# Nanobody substitutions at the surface of a Halomonas GFA family protein

The target is a GFA family protein from Halomonas, and the sequence used may be a single domain of it. The site comprises a face of β-strands, neighbouring loops and short helical stretches. The binder is a 114-residue nanobody (VHH).

Target sequence: MDKVTGSCLCGRVVYEVEGEYDSFVLCNCKRCQKGTGSSRAANIFFKEEKIKWVSGFDKINTYHHPNSLHRKTFCSVCGSGLPTSLEDFGLVFIPAGSIDSPINHSPSKELFADQRPEWVS

Starting nanobody: QVQLQESGGGLVQAGGSLRLSCAASGSTFQLDGGGWYRQAPGKQREFVAISIYGVERYAGSVKGRFTISRDNAKNTVYLQMNSLEPEDTAVYYCNVELDFTLYWGQGTQVTVSA

Structure prediction before any mutation:
């Protein structure tokens, strides 16, 4: 069992996730680019226990893209990406940049490398 | 227009294997993800397997026996089902995600006899 703790930029949302580590994924697809505003998304996946929202639960919002499996959880005040529970699949994904605790894993998978933006060298 | 073609279902004896295929056509986009669900008579549709964000997850009842895989060059999702049991009898549905849109197959029957 691994445990991570993290927070949003403004500090209003603080979370803990405890569970079995699955993978650390770098995804270069266009959806991940749009969802992060960056060249790719970096997410750590856990086989879910539950996300514990230590503080700021009332400031959390989740966007569900229509007719898709795409979801984005974020702080409604500062916009920072936050963990999302995919309960039907027993999976939690955690934006790596939101983690405050030590990360004892390195990226193990890279997806859609052919979609990497030209401006990334 | 996107079309899904499911295949590989049928009748098999307990302990046997089947490989389901779900091929997407009519799009130039690669699959973002895909999954398999099933519905037995008189029951609600249930999750079986998913390949999403580069991660594969399985329902507890099929873990270790079923394997989901993808061939992105063919826009096809597979479900390899080994050590089949009569309780695996159901209509199996695939879904795939292309260009932010989720599409569902029509279902294929899998029947496992004792």
């Amino acid at each position: 069992m691994d445990k991570v703790t993290g927070s949003c930029l403004c500090g209003r949302v603080v979370y803990e996730v405890e569970g079995e580590y699955d993978s650390f994924v770098l995804c270069n697809c266009k959806r991940c680019q749009k969802g992060t505003g960056s060249s790719r998304a970096a997410n750590i996946f856990f086989k879910e226990e539950k996300i514990k929202w230590v503080s700021g639960f009332d400031k959390i919002n989740t966007y569900h893209h229509p007719n898709s499996l795409h979801r984005k959880t974020f702080c409604s005040v500062c916009g920072s990406g936050l963990p999302t529970s995919l309960e039907d699949f027993g999976l939690v994904f955690i934006p790596a940049g939101s983690i405050d605790s030590p990360i004892n894993h390195s990226p193990s998978k890279e997806l859609f490398a052919d979609q990497r933006p030209e401006w990334v060298s | 227009q996107v079309q899904l073609q499911e295949s590989g279902g049928g009748l098999v004896q307990a302990g046997g294997s089947l490989r389901l295929s779900c091929a997407a056509s009519g799009s130039t986009f690669q699959l973002d993800g895909g999954g398999w669900y099933r519905q037995a008579p008189g029951k609600q549709r249930e999750f079986v397997a998913i390949s999403i964000y580069g991660v594969e997850r399985y329902a507890g009842s099929v873990k270790g026996r079923f394997t989901i895989s993808r061939d992105n060059a063919k826009n096809t999702v597979y479900l390899q089902m080994n050590s089949l049991e009569p309780e695996d009898t159901a209509v199996y549905y695939c879904n795939v995600e292309l260009d932010f849109t989720l599409y569902w197959g029509q279902g294929t029957q899998v029947t496992v006899s004792a």

All structures and binding outcomes here come from computation, not experiment. Residues are numbered sequentially along each chain, not by an antibody scheme. Each variant substitutes binder residues in the running best, initially the starting nanobody.

## CDR1 and CDR2 at the target's loop and strands

The first variant is G33S, in CDR1, where glycine has no persistent contact with the target. Its predicted affinity increases, and it becomes the running best. S33 only grazes target L69, which explains little; serine may instead help by restricting a flexible backbone.

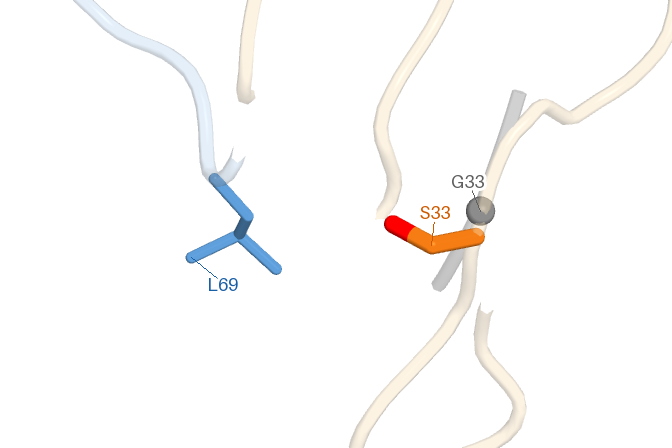
G33S beside target L69, with the old side chain gray, the new one orange and target residues blue, as in all close-ups. The close-ups each come from a single predicted structure, whose polar contacts are dashed; the description keeps to bonds found in a majority of the models.

V55M changes a CDR2 valine that rests against target D22, F45 and L91. With this substitution, the complex is predicted to be about as stable as before, and valine stays. Methionine meets the same residues, so its longer, flexible chain apparently adds nothing useful.

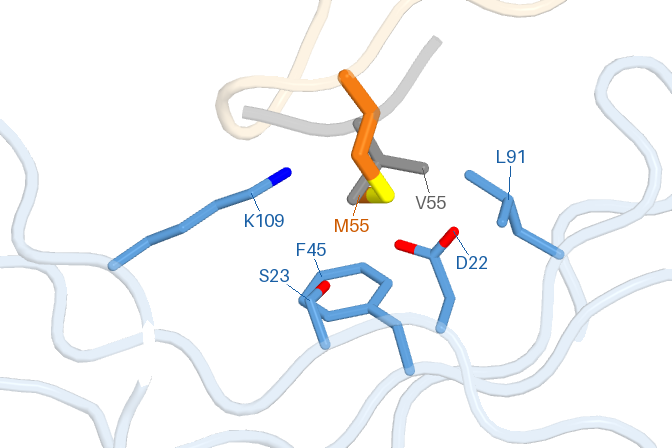
V55M with target D22, F45 and L91.

V55I replaces the same valine on this largely hydrophobic patch. The variant is predicted to be the stronger binder and becomes the running best. Its partners are unchanged, but isoleucine keeps valine's β-branch and adds a carbon, plausibly filling the space more snugly.

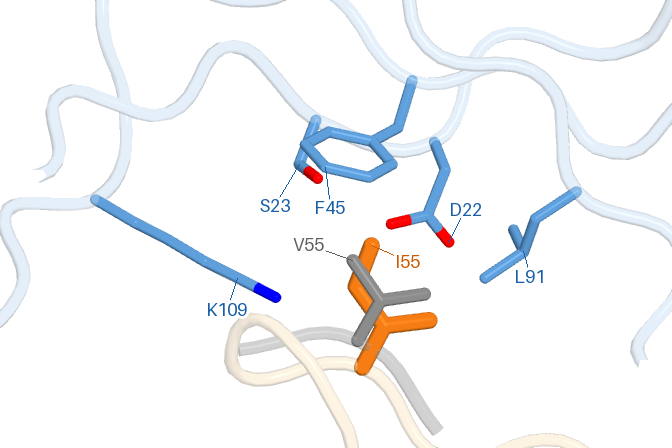
V55I with target D22, F45 and L91.

## CDR3 along the target loop

E97D+F100I+L102V alters three CDR3 residues. E97 forms a salt bridge with target R31, lies against S68 and hydrogen-bonds to the L69 backbone. F100 contacts target K30 and R31, while L102 rests on target L69 and shares a backbone hydrogen bond with N67. Relative to the running best, the combination makes the predicted interaction much weaker and is dropped.

D97 keeps the polar bonds but leaves target S68, I100 trades K30 for H65, and V102 trades L69 for N67 and S68. Smaller side chains may fit this surface less closely, though no single substitution can be blamed.

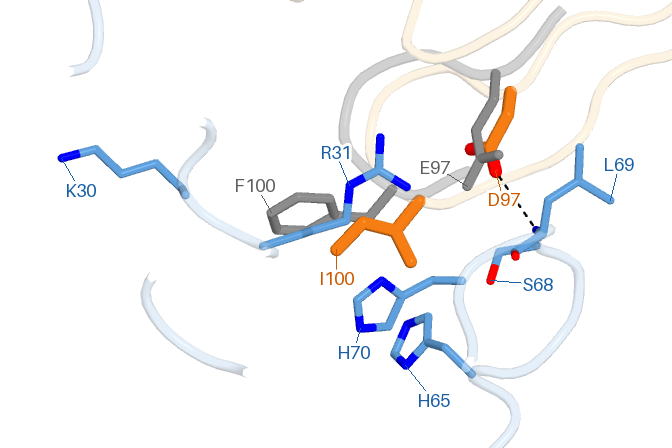
E97D and F100I with target K30, R31, H65, S68 and L69.

L102Q changes only the leucine lying on target L69 and bonded to the N67 backbone. Predicted affinity is maintained, and leucine is retained. Glutamine preserves both interactions and also lies along target N67 and S68, while binder E97 gains a hydrogen bond to S68 and F100 reaches target H65. The position seems to tolerate polarity, perhaps because its hydrogen bond needs no particular side chain.

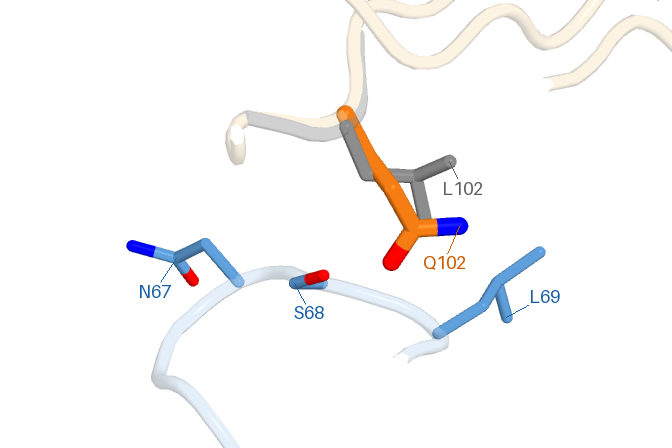
L102Q with target N67, S68 and L69.

## CDR1 at the edge of the site

Q30E puts a charge on a CDR1 position that leans against target F112. The modelled complex is about as stable as before, so the running best is unchanged. E30 loses that contact and sits near the like-charged target D114, while binder E97 gains a hydrogen bond to target S68. These effects may be small or may cancel.

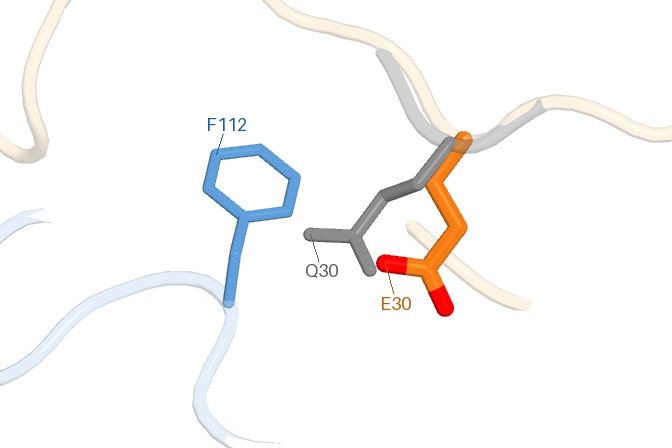
Q30E beside target F112.

## CDR2 and the hydrophobic face

I55L exchanges the isoleucine contacting target D22, F45 and L91 for its isomer. The variant is predicted to be the weaker binder and is set aside. Leucine keeps F45 and L91 but loses D22. Together with the valine and methionine results, this suggests that shape matters here beyond hydrophobicity alone.

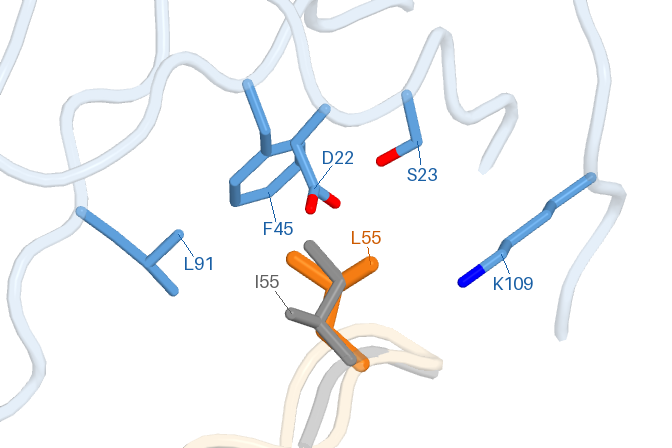
I55L with target D22, F45 and L91.

I52T replaces a CDR2 isoleucine that sits against target L69. The substitution weakens the predicted interaction and is not kept. Threonine makes no lasting target contact, and binder Y53 loses touch with target L86. A smaller, polar side chain probably serves this nonpolar spot poorly.

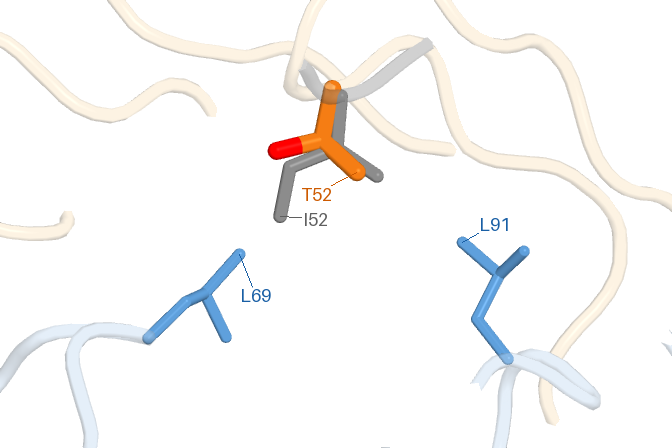
I52T with target L69 and L91.

I52L+R57E+L102Y changes both binder leucine 102 and isoleucine 52, each in contact with target L69, along with R57 in CDR2. That arginine lies against target K47, despite their like charges, and against F89 and L91, and hydrogen-bonds to the F89 backbone. Predicted affinity falls sharply, and the variant is discarded.

E57 gains a salt bridge with target K47 but no longer packs against or bonds to F89. L52 and Y102 still touch target L69, yet binder E97 loses its bond to that residue's backbone and Y53 leaves target L86. Glutamate cannot donate a hydrogen bond to a backbone carbonyl, which may matter, but its effect is not isolated.

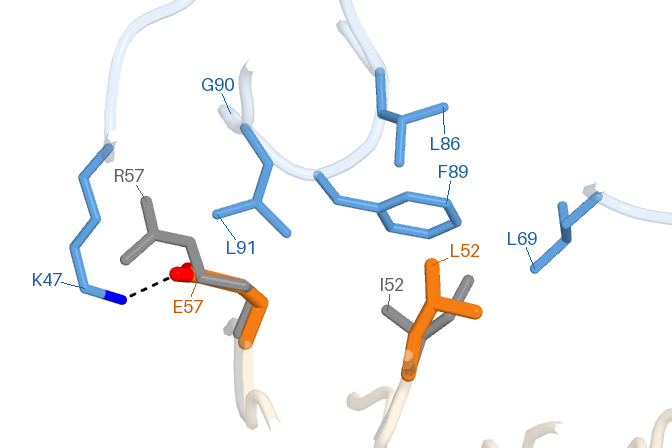
R57E and I52L with target K47, L69, F89 and L91.

I50F enlarges a CDR2 residue that rests on target F89. The complex is predicted to be far less stable, and isoleucine stays. F50 touches both target F89 and L69, but binder R57 loses its packing on F89. The ring probably crowds a space better suited to isoleucine.

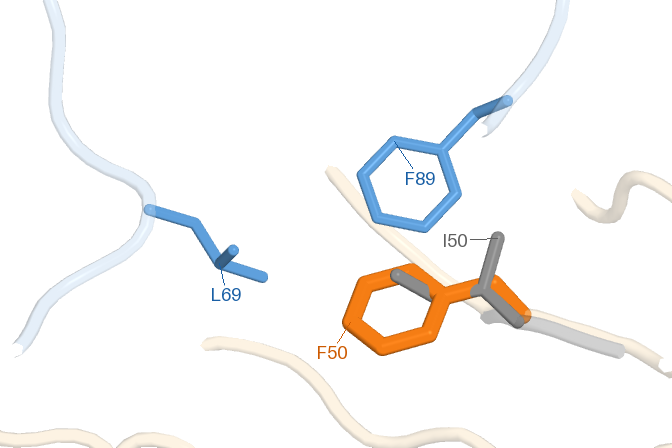
I50F with target L69 and F89.

## CDR2 and the flanking loops

Y53F+F100M+T101Q spans CDR2 and CDR3. Y53 lies on target F45 and L86, F100 on K30 and R31, and T101 just brushes N67. The variant is predicted to be neither stronger nor weaker and is not carried forward. F53 keeps the same partners, suggesting that the ring matters more than the hydroxyl. M100 retains only target R31, whereas Q101 hydrogen-bonds to target N67 and binder L102 settles against it. Gains and losses could be offsetting each other.

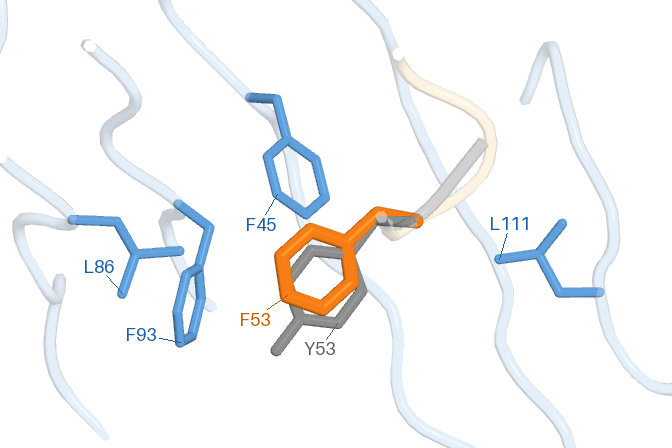
Y53F with target F45, L86 and F93.

Q30E+R57N+F100L touches all three CDRs. Q30 contacts target F112 and F100 contacts K30 and R31, while R57 lies on target K47, F89 and L91 and bonds to the F89 backbone. The combination strengthens the predicted interaction and becomes the running best.

N57 removes the like-charge pairing with target K47, still lies against K47 and L91, and hydrogen-bonds to E48 and the backbones of F89 and G90. L100 contacts target R31, H65 and H70, and E30 stays on F112, near D114. Elsewhere, binder Y37 meets target F89, the binder E56 backbone bonds to target K47, and binder K63 forms a salt bridge with target E48. Binder Y53 loses target L86, and I55 loses D22 and L91.

Q30E alone was predicted to be neutral, which points tentatively to the other substitutions. A neutral amide at 57 is chemically appealing, since it can donate hydrogen bonds without repelling lysine, but its contribution cannot be separated out.

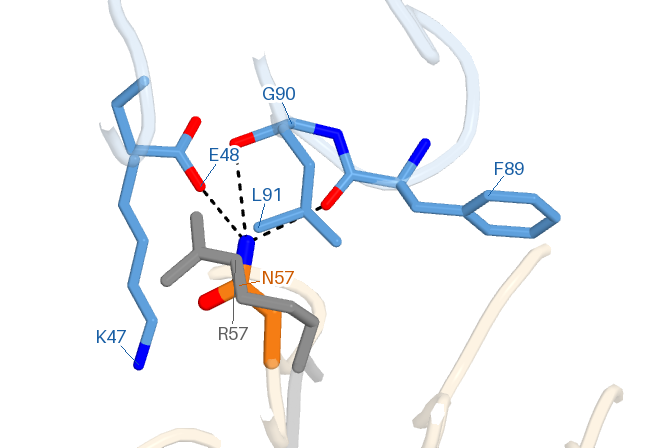
R57N with target K47, E48, F89, G90 and L91.

D32E lengthens a CDR1 aspartate that lies against target R31 and forms a salt bridge with it. Predicted affinity is maintained, and aspartate stays. Glutamate keeps both interactions, so either acid seems to reach. Binder E97 loses its hydrogen bond to target S68 and L102 its packing on N67, at no evident net cost.

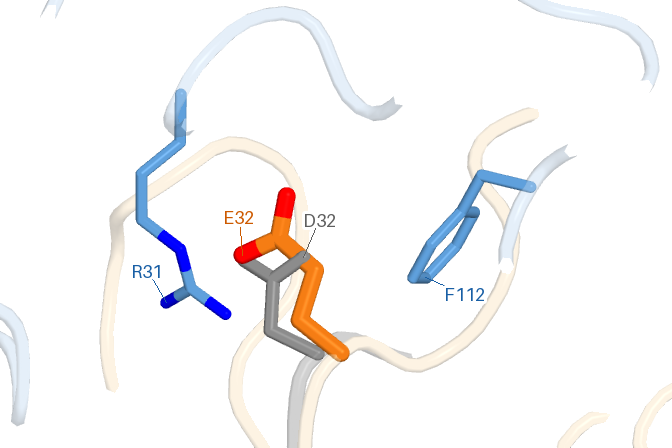
D32E with target R31 and F112.

## Side chains near target L69 and F112

I52L, now alone, replaces the isoleucine resting on target L69. The complex is expected to be about as stable as before, and the substitution is not adopted. Leucine leaves L69 and only skims target L86, so an aliphatic side chain of this size may matter more than the particular contact.

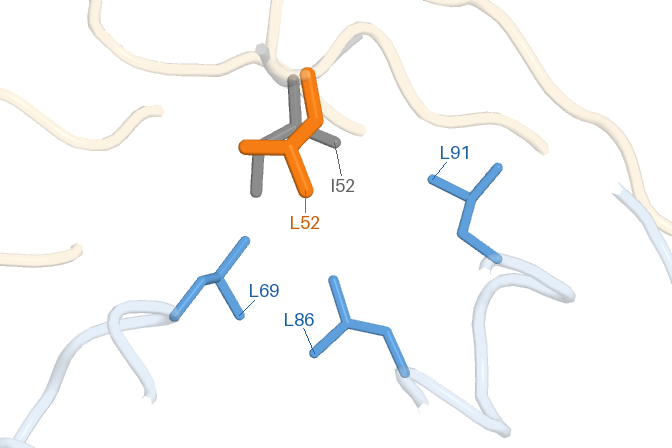
I52L with target L69, L86 and L91.

I52H puts an imidazole ring in place of that same contact with target L69. The variant is predicted to be the weaker binder, and isoleucine remains. Histidine touches both L69 and L86, binder I55 reaches target K109, and binder Y53 exchanges target F45 for C27. As with threonine, polarity may be unwelcome here, and the displaced tyrosine could add to the cost.

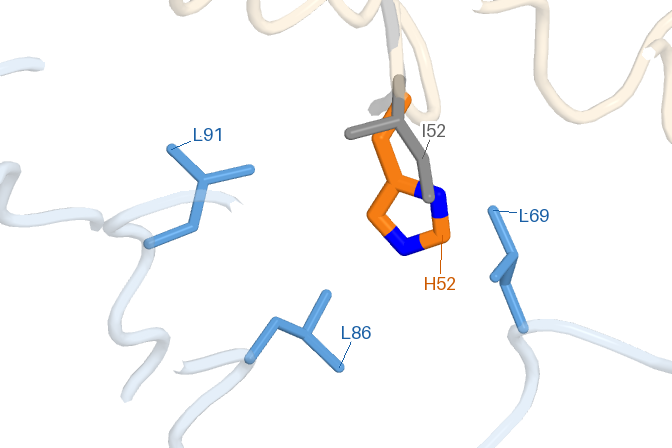
I52H with target L69, L86 and L91.

L31A trims a CDR1 leucine that only grazes target F112. The predicted interaction is neither stronger nor weaker, and leucine is kept. Alanine's contact is equally marginal, consistent with a peripheral position. Binder Y37 leaves target F89, and L102 loses packing and a hydrogen bond at target N67, without an apparent penalty.

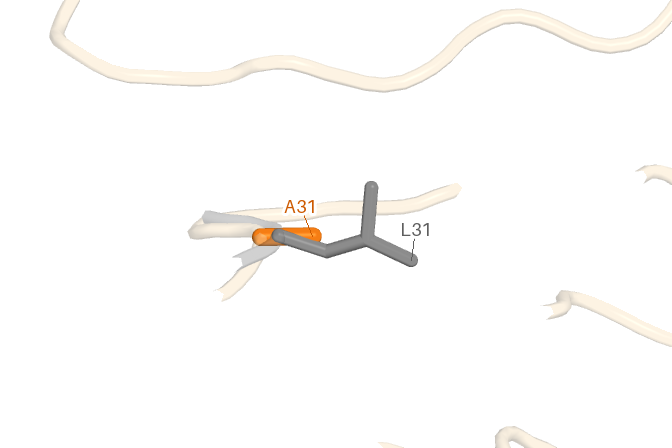
L31A, with no target residue near enough to be drawn.

## The interface as a whole

The best design overall carries Q30E+G33S+V55I+R57N+F100L. It is predicted to bind much more strongly than the starting nanobody, and its interface is modelled with confidence.

Final nanobody: QVQLQESGGGLVQAGGSLRLSCAASGSTFELDSGGWYRQAPGKQREFVAISIYGIENYAGSVKGRFTISRDNAKNTVYLQMNSLEPEDTAVYYCNVELDLTLYWGQGTQVTVSA

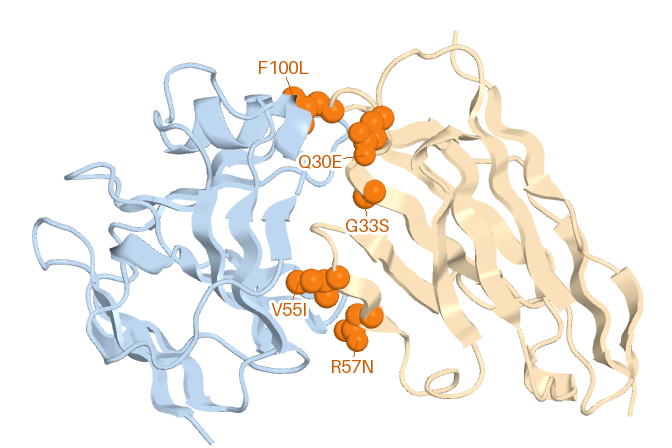
The final complex, with the target pale blue, the binder pale orange and side chains that differ from the start as orange spheres.

The predictions favor closely fitted hydrophobic side chains in CDR2: isoleucine at 50 against target F89, isoleucine or leucine at 52 near L69, an aromatic ring at 53 and isoleucine at 55 by F45. Binder framework residues Y37 and F47 also cover target F89.

Around this core, they favor serine over glycine at 33 and accept either acid at 32, facing target R31. Asparagine at 57, bonding to target E48 and the F89–G90 backbone, and leucine at 100, by target R31, H65 and H70, are supported only in combination. Binder E97 and the backbone at 102 hold the target's N67–L69 loop, while positions 30, 31 and 102 tolerate some change.

The predictions argue against phenylalanine at 50, polar residues at 52, leucine at 55, and shrinking 97, 100 and 102 together. A salt bridge to target K47 is no assurance of improvement when contacts with F89 and the surrounding surface are lost with it.